User: What does the starting design look like, and how does it sit on canine NADH dehydrogenase [ubiquinone] 1 alpha subcomplex assembly factor 3?
Target: MDVTPIIYANQNVITGYGKGKFFINDNIYLGSHIIFPNKIISYLNLNISNLENIIELLDETLDIVLIGTGKDHIFLPNEVKDNFLKRGFNLEHMSTGAVCRTYNILLYEGRNVCAALISL
Starting binder: MRKIRIVKVSKLDISLEELLELLKEALKYVKEESGENRLYPAEVGTYIVLFSKEDNKLYVVIFSPDNKVLANVVVEIED

A model of the two together, with the target as the first chain:
């Protein structure tokens, strides 16, 4: 049984994280980022207290918005989740590592997914 | 060969024997990396496999050719 690495030419796949950076299709991105299948936005001051500011950057066609809260999962206030929902966005939150894994799964399933990643 | 232990099964629609073969191949591919966690999308036989290693755990998701999840497991790796 052979293992053959895949590189996806037309979509942003998260291939690593840690030490304050992300690997996306093996390219290095320093600090916090918002990852879409077809674009990447640097957002170095992204944190729990300013998450709602990303709503203006979101594509209205997104199926789901994933929030990576850093090394550990941090619960978001219901008010924050409600504000995303009022703007038409379904929000999930988990640790940044879990989001990196979940984003790739949803991308592979053909979902229109976004990952807003607080770096760790 | 490194010792592995399955610690979580969220889904498993392939045989345990086939899963263990895929894990055995995945461990050969996973290189030593200092302080960074890597996610390895790869073709393994007819499967598309997402491997990711974080600390001493390997997160594995296996897709059918039509993008259905066949397995979602976590294993611990012991030296």
């Amino acid at each position: 049984m052979d293992v053959t690495p895949i590189i996806y030419a037309n979509q942003n796949v998260i291939t690593g994280y840690g030490k304050g950076k992300f690997f996306i299709n093996d390219n290095i991105y320093l600090g916090s980022h918002i990852i879409f299948p077809n674009k990447i936005i640097s957002y170095l001051n992204l944190n729990i207290s300013n998450l709602e500011n990303i709503i203006e950057l979101l594509d209205e066609t997104l199926d789901i918005v994933l929030i990576g809260t850093g090394k550990d999962h941090i619960f978001l206030p219901n008010e924050v989740k409600d504000n995303f929902l009022k703007r038409g966005f379904n929000l999930e939150h988990m640790s940044t590592g879990a989001v990196c894994r979940t984003y790739n799964i949803l991308l592979y399933e053909g979902r229109n997914v976004c990952a807003a990643l607080i770096s760790l | 060969m490194r010792k592995i232990r399955i610690v979580k099964v969220s889904k498993l629609d392939i045989s345990l024997e086939e899963l263990l073969e895929l894990l055995k191949e995945a461990l050969k591919y996973v290189k030593e990396e200092s302080g960074e966690n890597r996610l390895y999308p790869a073709e393994v036989g007819t499967y598309i496999v997402l491997f990711s290693k974080e600390d001493n755990k390997l997160y594995v998701v296996i897709f059918s050719p039509d993008n259905k999840v066949l397995a979602n497991v976590v294993v611990e790796i012991e030296d």

Advisor: All structures and binding effects here are computed, not measured. The binder's second strand and preceding loop make backbone hydrogen bonds with target T4, I6, T15 and Y17. Its third and fourth strands cover the target helix bearing R101, I105 and Y108, while its first helix meets target M1 and V3.

User: What does N67->K do?

Advisor: It comes out ahead in the prediction and becomes the parent. The loop asparagine only grazes target Y108 and E109, whereas lysine packs against Y108, probably helped by its longer carbon chain. Contacts also shift elsewhere, with binder P41 losing its backbone bond to target I6.

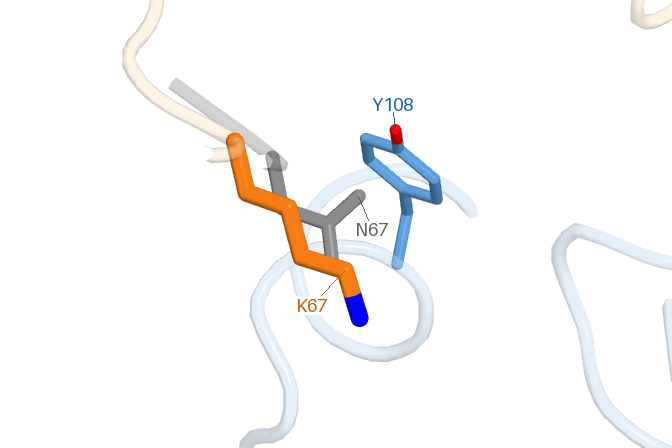
N67->K beside target Y108, with the old side chain gray, the new one orange and target residues blue. Only one of the repeated predictions is pictured each time, with dashes for its possible hydrogen bonds; the text counts only contacts that most of the models share.

User: And L39->F/E54->Q?

Advisor: The modelled interface deteriorates. In the second strand, phenylalanine keeps leucine's contacts with target T15, G16, Y17, C100 and R101, and adds I14. In the third, glutamine turns a salt bridge with R101 into a hydrogen bond. The ring may be too bulky, but the two effects cannot be separated.

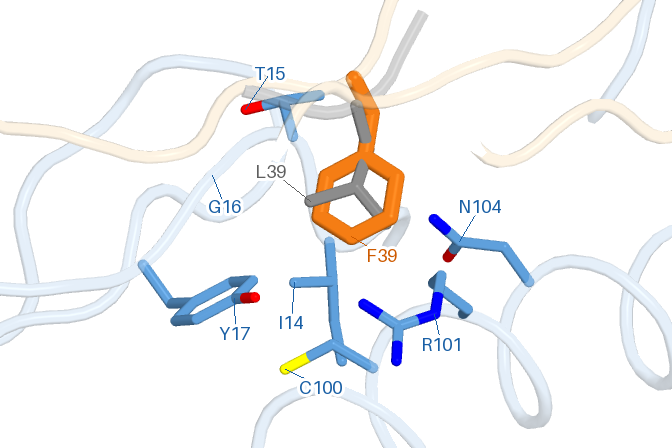
L39->F among target I14, T15, G16, Y17, C100, R101 and N104.

User: What about N37->P/P41->I?

Advisor: This pair comes out ahead in the prediction and is carried forward. Proline in the loop keeps asparagine's backbone bond and packing with target Y17. At 41, isoleucine trades proline's contacts with target I7 and Y8 for packing and a backbone bond with I6. Isoleucine suits a strand and has the amide hydrogen proline lacks, though either change could be responsible.

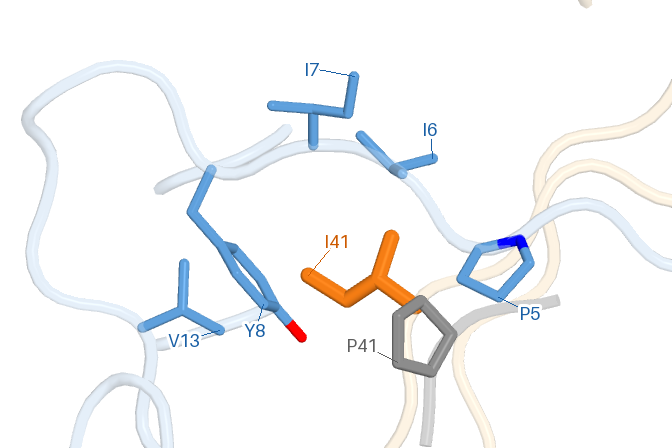
P41->I with target P5, I6, I7, Y8 and V13.

User: How does L50->K fare?

Advisor: It falls far behind, and the prediction finds no reliable binding arrangement. The parent's leucine, in the third strand, rests against target N104 and I105. Lysine would presumably bury a charge on that largely nonpolar patch.

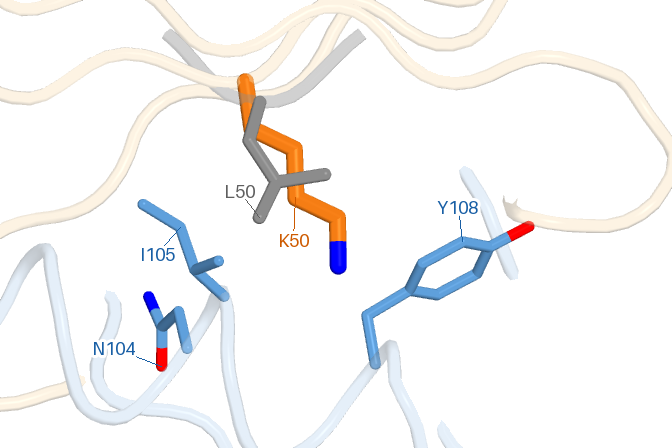
L50->K laid onto the parent's pose, near target N104, I105 and Y108.

User: And E25->A?

Advisor: The modelled interface improves greatly, making this the new parent. The helix glutamate lies against target M1, while alanine only brushes M1 and V3. Binder F51 now reaches V3, and binder S34 regains a backbone bond to target K19. Removing a charged side chain plausibly lets this hydrophobic end of the target settle better.

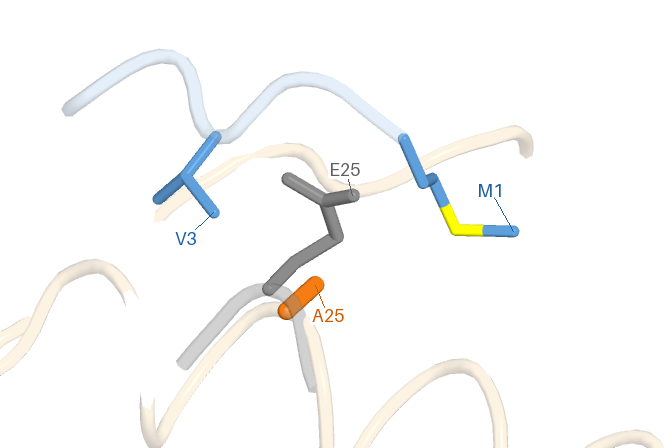
E25->A beside target M1 and V3.

User: What happens with I77->V?

Advisor: The prediction is about level, so the parent stays. Neither residue, in the fifth strand, makes lasting contact with the target.

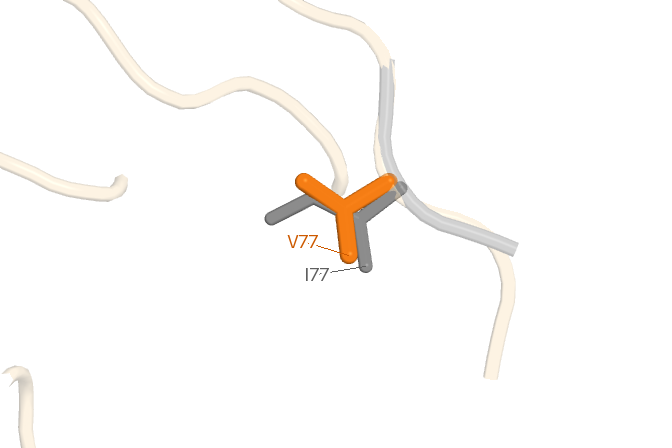
I77->V, with no target residue close enough to draw.

User: And F63->Y?

Advisor: The modelled interface holds steady. In the fourth strand, phenylalanine packs against target I105, Y108 and E109. Tyrosine gives up I105 but hydrogen-bonds to E109, apparently an even trade.

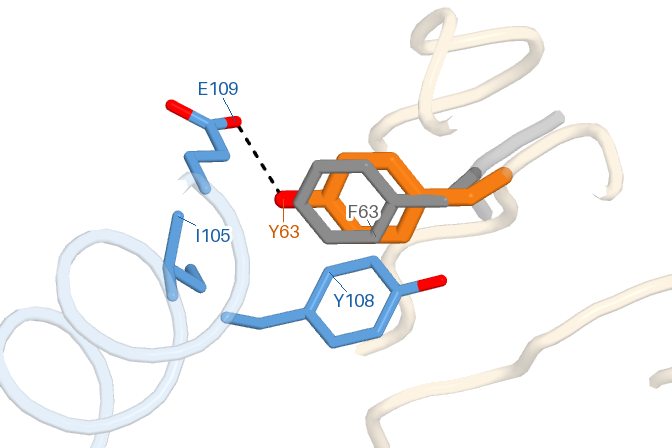
F63->Y with target I105, Y108 and E109.

User: What does S64->D do?

Advisor: It makes little difference to the prediction. The loop serine hardly reaches target Y108, and aspartate has no steady partner on the target.

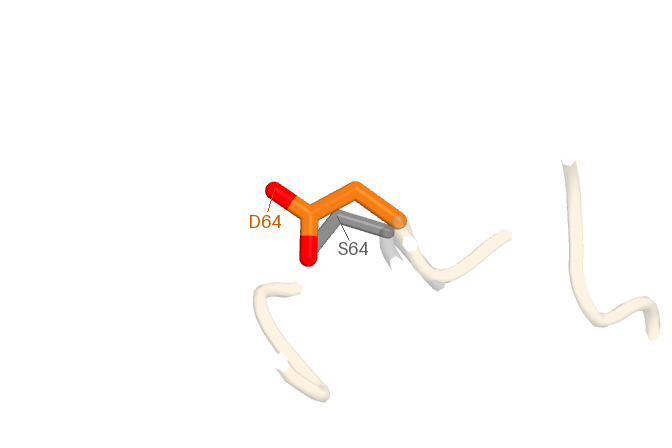
S64->D, with no target residue within drawing range.

User: How about D13->E/F63->Y?

Advisor: This variant draws level with the parent in the prediction. Loop position 13 stays clear of the target with either acid, and tyrosine again swaps I105 packing for a bond to E109.

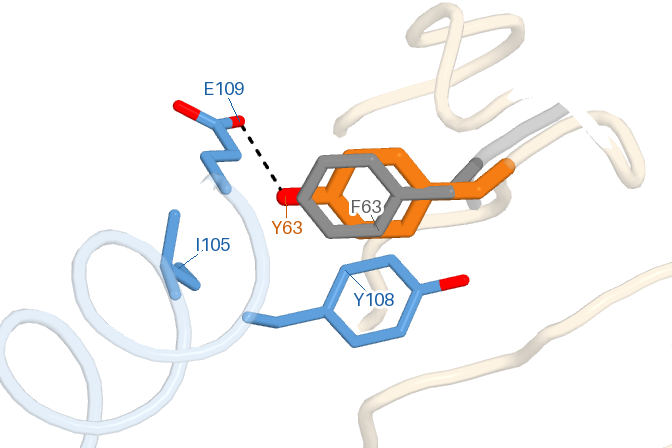
F63->Y alongside target I105, Y108 and E109.

User: And A25->G/Y59->L?

Advisor: The modelled interface deteriorates sharply. Glycine, like alanine, skims target M1 and V3, and leucine, like tyrosine, meets R101 from the fourth strand. The binder's F51 contact with V3 and S34 bond to K19 disappear. Glycine could loosen the helix, but this pair cannot assign blame.

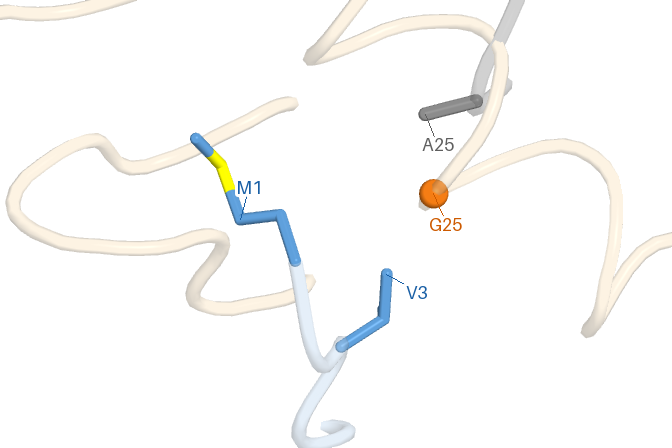
A25->G near target M1 and V3.

User: What about Y59->L alone?

Advisor: It comes out far behind in the prediction, so the drop does not require glycine. Leucine still touches target R101, but the same F51 and S34 contacts vanish. A flat aromatic ring probably supports arginine's charged group in a way leucine cannot.

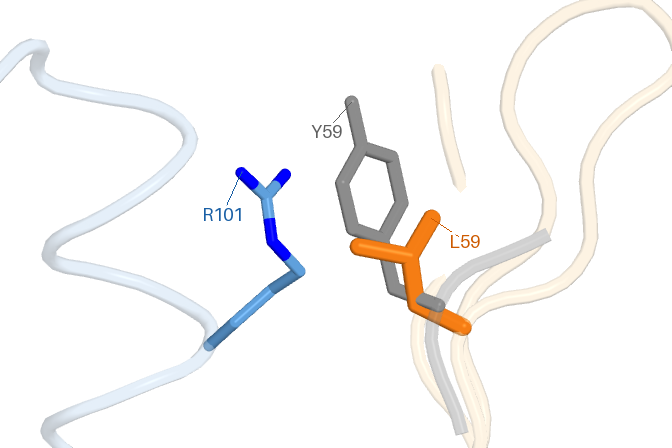
Y59->L against target R101.

User: How does E21->K/V44->I fare?

Advisor: The prediction scarcely moves. Helix position 21 only grazes target M1 with either charge, and isoleucine in the second strand keeps valine's hydrophobic contacts with M1 and V3.

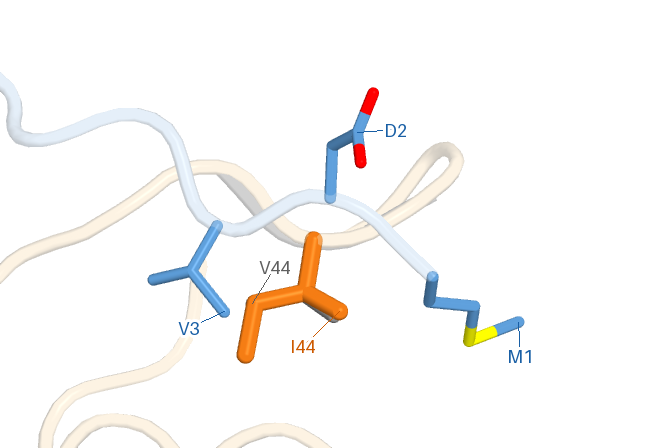
V44->I with target M1, D2 and V3.

User: And S34->N/E54->N?

Advisor: The modelled interface is essentially unchanged. The loop's bond to target K19 uses the backbone and survives. At 54, asparagine loses glutamate's hydrogen bond to Y17 and salt bridge with R101. Those appear dispensable here, which casts some suspicion on phenylalanine in L39->F/E54->Q.

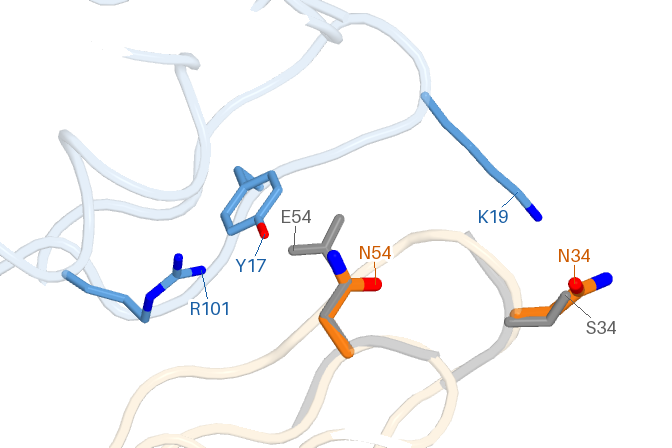
E54->N and S34->N with target Y17, K19 and R101.

User: What does L39->R do?

Advisor: It lands far behind in the prediction, with no dependable docked structure. Leucine nestles between the target's T15 to Y17 strand and helix residues C100 and R101. Arginine would likely crowd that space and bring a positive charge up to R101.

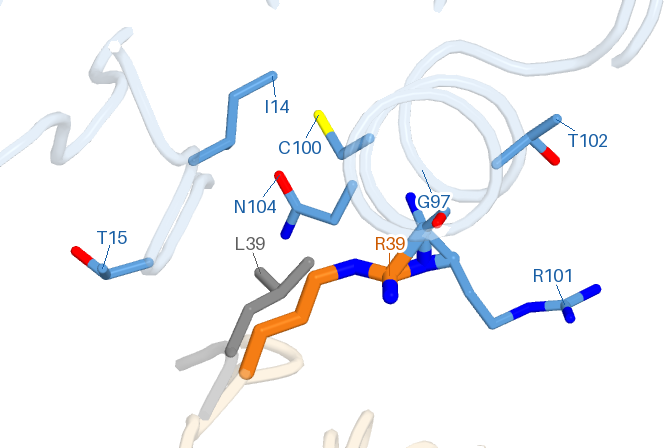
L39->R with target I14, T15, G97, C100, R101, T102 and N104.

User: And E36->D/L39->T?

Advisor: The modelled interface deteriorates badly. Aspartate in the loop keeps the salt bridge with target K21 but loses packing on K19 and F23. Threonine retains only T15, letting go of G16, Y17, C100 and R101. Both side chains may be too short, though neither is tested alone.

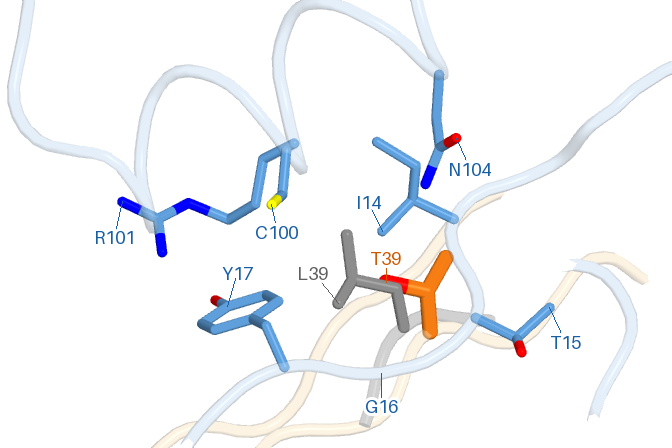
L39->T among target I14, T15, G16, Y17, C100, R101 and N104.

User: What about E36->D/F63->E?

Advisor: This comes out far behind in the prediction. Aspartate holds target K19 and K21 but again misses F23. Glutamate at 63 loses I105 and sits near target E109, where like charges probably repel. Since both variants containing E36->D suffer, it may contribute too.

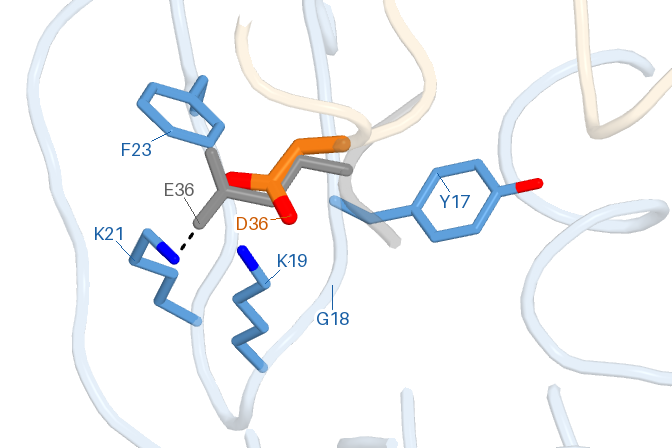
E36->D with target Y17, G18, K19, K21 and F23.

User: Which design is best overall?

Advisor: The one carrying E25->A/N37->P/P41->I/N67->K. Its predicted interface is confident and comes out far ahead of the start.
Final binder: MRKIRIVKVSKLDISLEELLELLKAALKYVKEESGEPRLYIAEVGTYIVLFSKEDNKLYVVIFSPDKKVLANVVVEIED

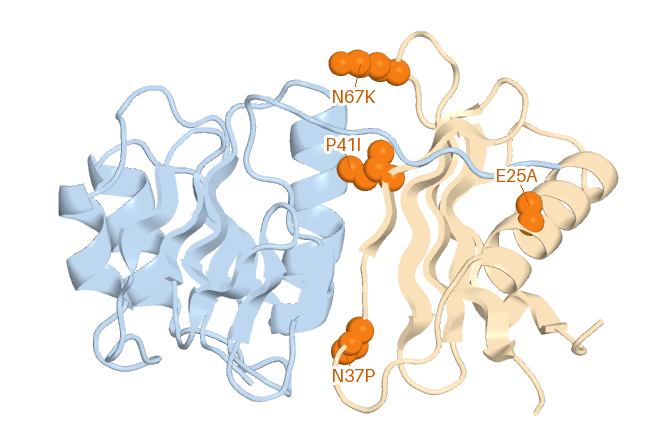
The final complex, with the target pale blue, the binder pale orange and side chains that differ from the start as orange spheres.

User: What does this target want from a binder?

Advisor: The predictions favor backbone pairing from binder positions 37, 39, 41 and 43, with proline at 37 and isoleucine at 41 supported as a pair. Against the target helix, they favor leucine at 39 and 50, tyrosine at 59 beside R101, an aromatic ring at 63 and lysine at 67 against Y108. Near target M1 and V3, they prefer alanine to glutamate at 25 and accept valine or isoleucine at 44. Glutamate is the safer choice at 36, facing K21 and F23.

They argue against positive charges at 39 or 50 and leucine at 59. With less certainty, because the changes come in pairs, they also disfavor a larger or smaller residue at 39 and an acid at 63, next to target E109.